The site on this Sel1 repeat family protein from Deinococcus poses a mixed chemical problem. Its largely helical surface presents aromatic rings and leucines, which tend to favor burial, alongside arginine, lysine and amide groups, which need water or polar partners. A binder has to accommodate both. The starting point is a minibinder of 89 residues.

Target sequence: MKVWVGFLLLLGSAQAESLSDLREAAVQSKPAVQFQLAMQYDLLGFPANAQYWLFRAARGGSGTAQYNLYQRYRTGKTVQQNPQKALRWLKAAACSGLVNAQTQLALELETQDPVQAYLWLLQASKQNYPAALTALEKLQPTIQPLLPTGTETLPLPCSRPT

Starting binder: DAEEEIKAFVKSMSDDEVDVFLRLIVPDGDEAAIKIIKKMSKEEKKEFIQQYIMGKVYGEDDDDEIFFDPKGFRREIRRLAREEKRGEE

All structures and effects described here come from computation, and none has been measured in an experiment.

The first candidate carries E47D, in the binder's fourth helix, where Glu47 has no consistent partner on the target. The replacement is predicted to be harmless, with no real gain. Asp47 only grazes the target's Arg23, so shortening the acid probably changes little. The starting design remains the current lead.

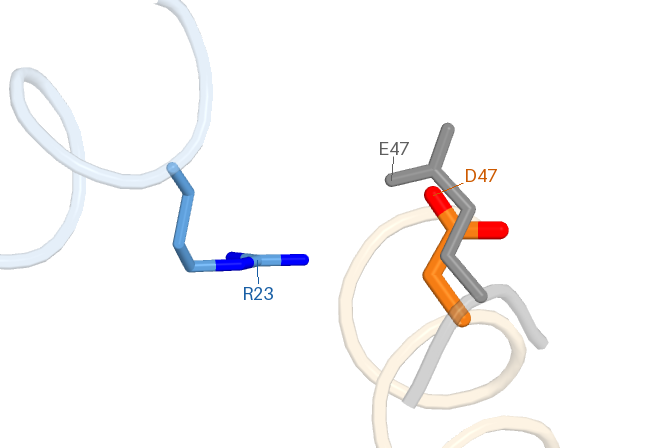
E47D beside the target's Arg23, with the old side chain in gray, the new one in orange and target residues in blue. Only one of the repeated predictions is pictured each time, with dashes for its possible hydrogen bonds; only those that persist from model to model count as bonds in the text.

Further along that helix, Y58D replaces a tyrosine resting against the target's Tyr52 and Phe55. This is predicted to be very harmful, and the binder can no longer be placed reliably. A short, charged side chain is probably a poor substitute for a ring against these aromatic faces.

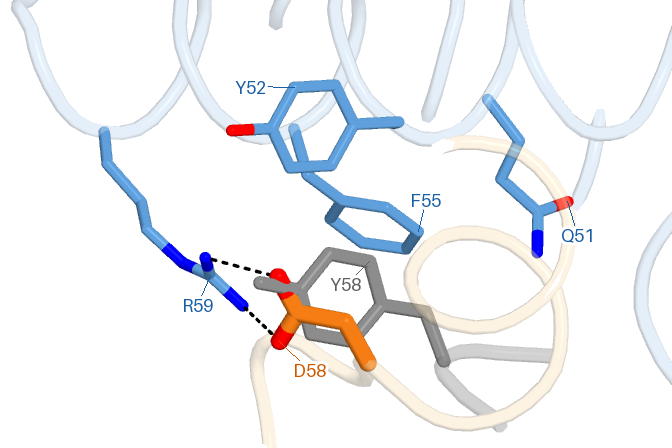
Y58D with the target's Gln51, Tyr52, Phe55 and Arg59.

A33E and D62R come together. Ala33, in the binder's third helix, lies against the target's Phe46, while the loop residue Asp62 contacts the target's Gln80. The pair is predicted to be severely harmful and yields no trustworthy complex. Either an acid beside the phenyl ring or the charge reversal in the loop could be responsible.

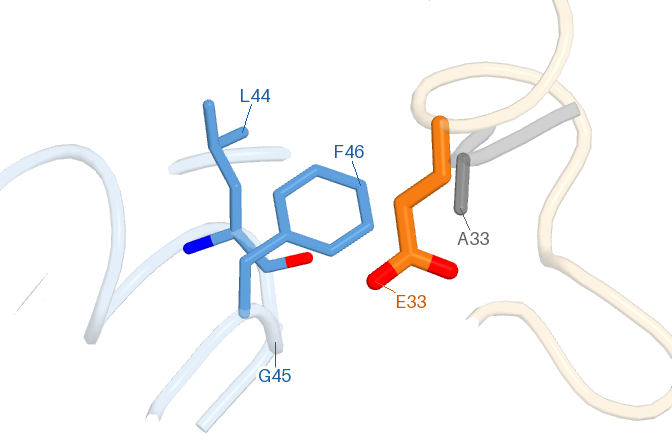
A33E with the target's Leu44, Gly45 and Phe46.

K39E reverses the charge of a third-helix lysine that brushes the target's Ser13 and Ala16. The change is predicted to be harmless but is not adopted. Glu39 finds no lasting partner, and a backbone hydrogen bond between the binder's Gly59 and the target's Gln80 disappears. Neither contact seems to contribute much.

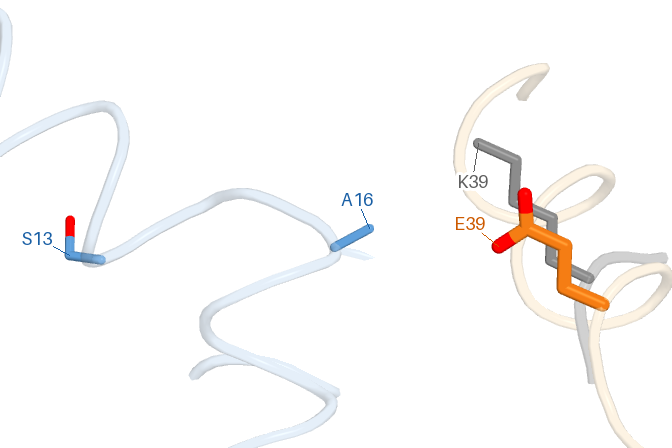
K39E with the target's Ser13 and Ala16.

The next candidate combines M40Q, M54F, Y58V and G59Y. The binder's Met40, in a loop, grazes the target's Arg23. In the fourth helix, Met54 lies on the target's Tyr52, and Tyr58 on its Tyr52 and Phe55. Gly59, just beyond, makes the backbone bond to Gln80. Together the replacements are predicted to be very harmful, leaving the binding arrangement uncertain. Reshaping the end of the helix and losing a flexible glycine are plausible causes, but they cannot be separated.

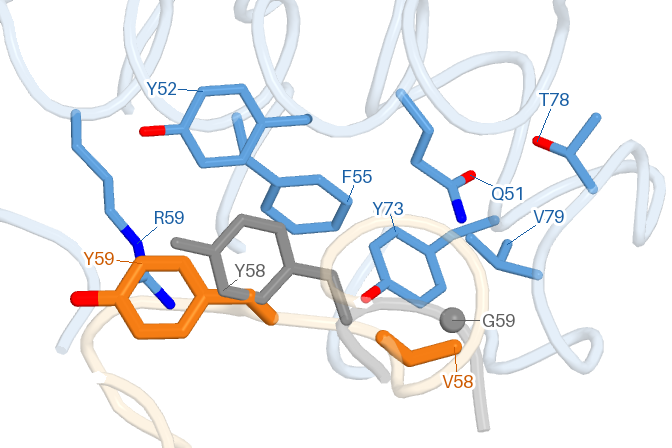
G59Y and Y58V, laid onto the earlier design's pose, with the target's Gln51, Tyr52, Phe55, Arg59, Tyr73, Thr78 and Val79.

F48S alters a fourth-helix residue whose ring nestles among the target's Tyr41, Phe46 and Asn49, and whose backbone hydrogen-bonds to Asn49. The replacement is predicted to be strongly harmful, and no dependable binding mode emerges. Serine presumably leaves this aromatic niche unfilled.

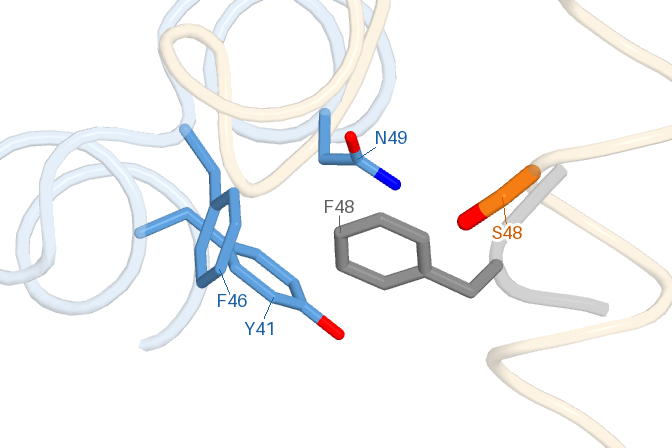
F48S, laid onto the earlier design's pose, with the target's Tyr41, Phe46 and Asn49.

F48V puts a small, branched hydrocarbon in place of that same ring among Tyr41, Phe46 and Asn49. This too is predicted to be very harmful, with the binder's position unresolved. In this setting, being nonpolar is apparently not enough, perhaps because valine lacks the reach and flat face of phenylalanine.

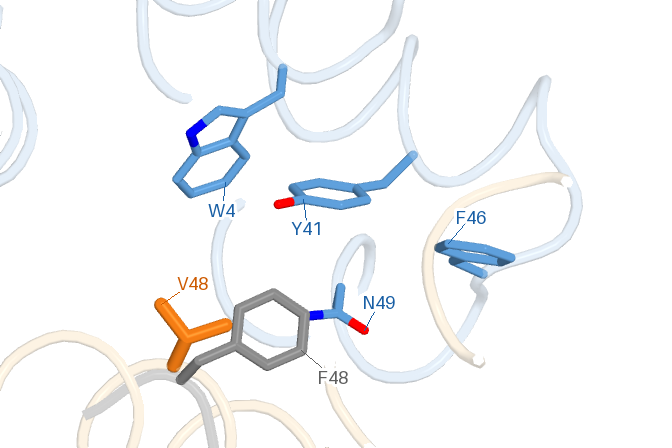
F48V with the target's Trp4, Tyr41, Phe46 and Asn49.

Y52H changes the binder's own Tyr52, which sits in the fourth helix against the target's Ala48. It is predicted to be helpful, and this candidate becomes the current lead. His52 keeps the Ala48 contact, and the binder's Pro27 now meets the target's Gly45. The smaller ring may let the surfaces settle closer, although the contacts at position 52 do not themselves explain the gain.

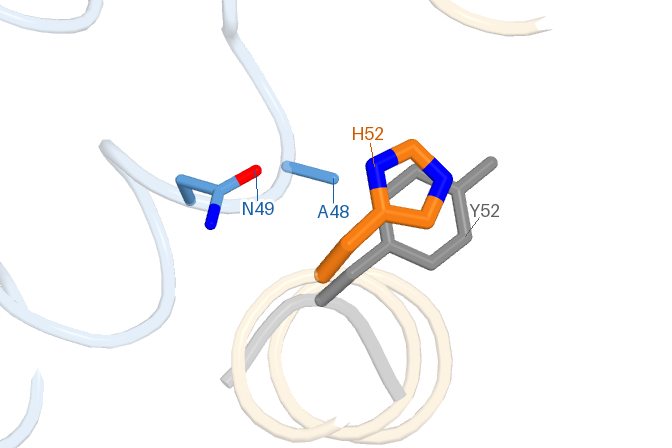
Y52H with the target's Ala48 and Asn49.

I25L, K39I, Q51N and Y58F are tried on this lead. The binder's Ile25, in the second helix, skims the target's Phe46, and Lys39 now hydrogen-bonds to the target's Ser13. The binder's Gln51 lies against the target's Tyr52 and Trp53, hydrogen-bonding to the latter. Tyr58 touches the target's Tyr52, Phe55 and Arg59, with a hydrogen bond to the arginine.

The set is predicted to be harmful and is dropped. Leu25 still skims Phe46 and Ile39 rests on the target's Ala16, but Asn51 keeps only Tyr52 and Phe58 disengages. The binder's Glu60 gains contacts with the target's Phe55, Arg59 and Tyr73, while its Pro27 and Ile37 lose Gly45 and Phe46, respectively. The losses probably outweigh the gains, though no single replacement can be blamed.

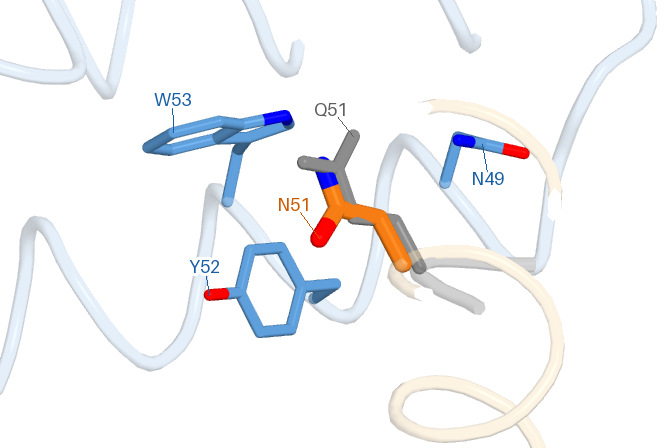
Q51N with the target's Asn49, Tyr52 and Trp53.

A32R is paired with F48V. Ala32, in the binder's third helix, stays clear of the target, while Phe48 still occupies its niche by Tyr41, Phe46 and Asn49. The combination is predicted to be very harmful and gives no credible docked structure. Since F48V alone did the same earlier, loss of the ring is the likelier cause.

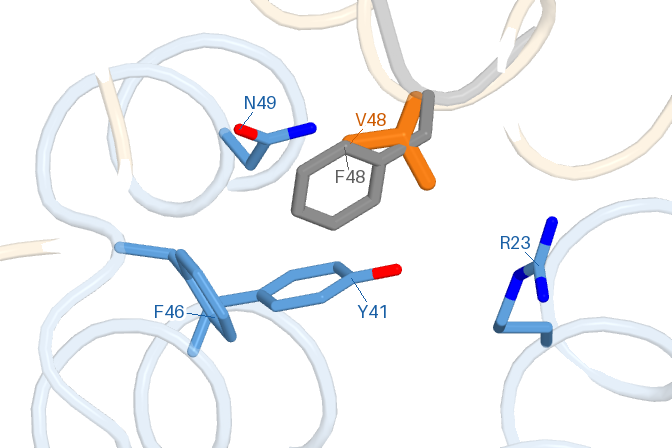
F48V, laid onto the earlier design's pose, with the target's Arg23, Tyr41, Phe46 and Asn49.

A32R returns with Y58L, replacing the unengaged alanine and the tyrosine that contacts the target's Tyr52, Phe55 and Arg59. This pairing is predicted to be helpful, and both replacements join Y52H in the current lead. Arg32 lightly touches the target's Gln15 and Leu43, Leu58 lies on Phe55, and the binder's Lys39 gains the target's Ala16. Position 58 can evidently do without a ring or a hydrogen bond to Arg59, though the credit cannot be divided between the two changes.

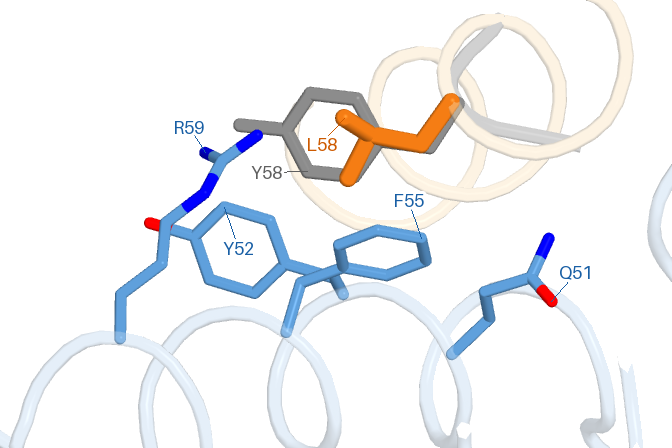
Y58L with the target's Gln51, Tyr52, Phe55 and Arg59.

D62E lengthens a loop acid that, in this lead, makes backbone hydrogen bonds with the target's Asn82 and Lys85. The prediction is that it is harmless, and the lead stands. Glu62 instead rests against the target's Gln80 and hydrogen-bonds to it, probably an even exchange of polar partners.

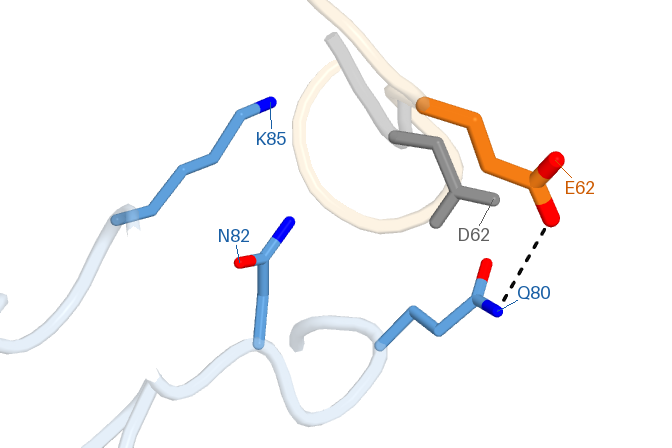
D62E with the target's Gln80, Asn82 and Lys85.

F48V now accompanies Q51D. The binder's Phe48 sits among the target's Tyr41, Phe46 and Asn49, and its Gln51 contacts the target's Tyr52 and hydrogen-bonds to Trp53. The pair is predicted to be harmless, without displacing the lead.

The binder shifts, and Val48 retains only the backbone bond to Asn49. Asp51 forms a salt bridge with the target's Arg23, hydrogen-bonds to Tyr41 and Trp53, and touches Asn49. The binder's Ile25 and Val26 move onto Phe46 and its Glu44 reaches the target's Ser20, while its Ile36, Lys39 and Gly55 lose contacts. The new polar network and the fresh cover for Phe46 may compensate for the missing ring, although the lead has also changed since F48V was last tried.

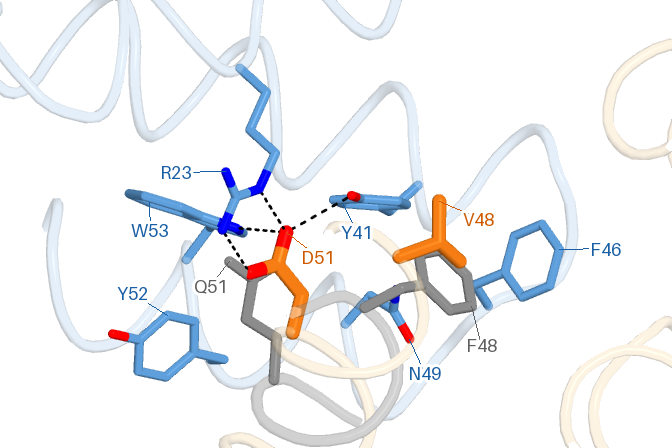
Q51D and F48V with the target's Arg23, Tyr41, Phe46, Asn49, Tyr52 and Trp53.

E47D is revisited on the current lead, where Glu47 forms a salt bridge with the target's Arg23. Again it is predicted to be harmless and is set aside. Asp47 makes only glancing contact with Arg23, and the binder's Lys39 leaves the target's Ala16. An exposed salt bridge competes with water, which may be why losing this one costs so little.

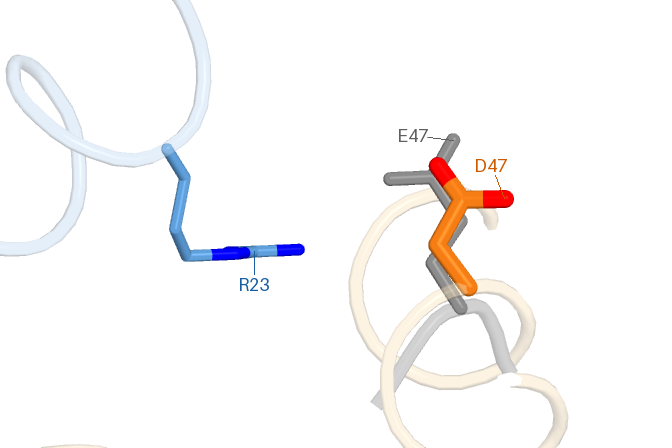
E47D with the target's Arg23.

D62E and D64N both fall in the loop after the fourth helix. Asp62 makes its backbone bonds with the target's Asn82 and Lys85, and Asp64 forms a salt bridge with that lysine. The two are predicted to be harmless, so the lead is unchanged. Glu62 lies against the target's Phe55 and Trp89 and hydrogen-bonds to Tyr73 and Trp89. Asn64 lets go, but the binder's Asp63 pairs with the target's Lys85 and Arg88. Neighboring acids in this loop seem able to stand in for one another.

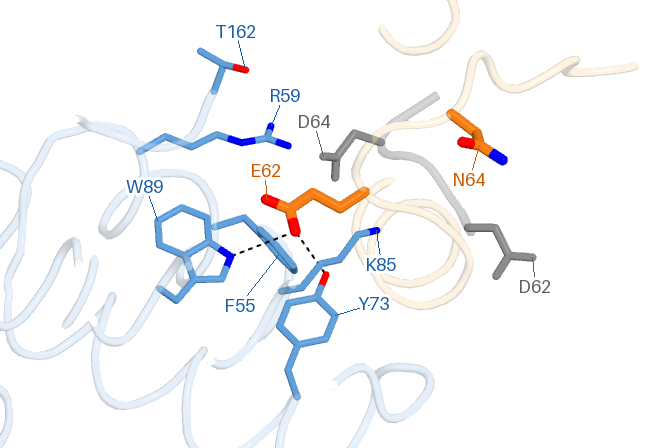
D62E and D64N, with the old binder laid onto the new pose, beside the target's Phe55, Arg59, Tyr73, Lys85, Trp89 and Thr162.

Another candidate brings together E47D, Q51D, D62E and F67A. In the lead, Glu47 pairs with the target's Arg23, Gln51 contacts its Tyr52 and Trp53, and Asp62 bonds to its Asn82 and Lys85. The loop residue Phe67 has no regular target contact. The combination is predicted to be helpful and becomes the current lead.

Asp47 and Asp51 both form salt bridges with Arg23. Asp51 also touches the target's Asn49 and hydrogen-bonds to Tyr41 and Trp53, this time with Phe48 retained. Glu62 and Ala67 remain unengaged. The binder's Leu58 moves from the target's Phe55 to Tyr52, Glu60 takes over Phe55, and Glu44 reaches Ser20, while the Lys39 contact with Ala16 and the Gly59 bond to Gln80 are lost. Because E47D and D62E were each neutral alone, the Asp51 network is a likely source of the gain, but neither Q51D nor F67A is tested by itself.

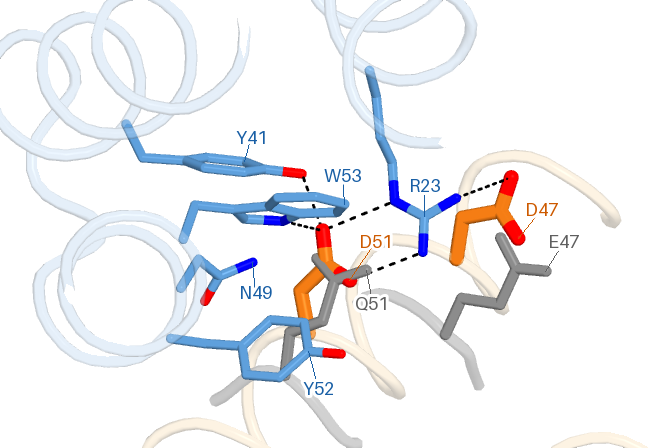
Q51D and E47D with the target's Arg23, Tyr41, Asn49, Tyr52 and Trp53.

This candidate is the best overall, carrying A32R, E47D, Q51D, Y52H, Y58L, D62E and F67A. It is predicted to be a large improvement on the start, with a confidently modelled interface.

Final binder: DAEEEIKAFVKSMSDDEVDVFLRLIVPDGDERAIKIIKKMSKEEKKDFIQDHIMGKVLGEDEDDEIAFDPKGFRREIRRLAREEKRGEE

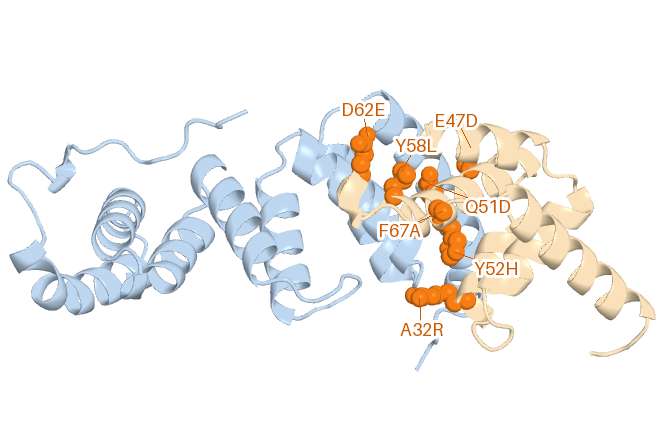
The whole final complex, with the target in pale blue, the binder in pale orange and side chains that differ from the start as orange spheres.

The predictions favor a binder whose fourth helix carries most of the interface. Position 48 is best served by phenylalanine against the target's Tyr41, Phe46 and Asn49. An aspartate at 51 fits the donors of the target's Arg23, Tyr41 and Trp53, with either acid at 47 able to join it at the arginine. Histidine at 52 is preferred to tyrosine over the target's Ala48. Nonpolar side chains at 54 and 58, here methionine and leucine, cover the target's Tyr52.

On one flank, the binder's Ala33 and Ile36 supply nonpolar contact with the target's Phe46 and Leu44. On the other, the predictions are consistent with keeping the loop acidic: in the final model Glu60 hydrogen-bonds to the target's Tyr73 and Trp89, and Asp64 pairs with its Lys85.

The predictions argue against aspartate at 58 and against shrinking position 48, where valine is tolerated only in the candidate that also has Asp51. An acid at 33, arginine at 62 and tyrosine at 59 also warrant caution, though each appears only alongside other changes.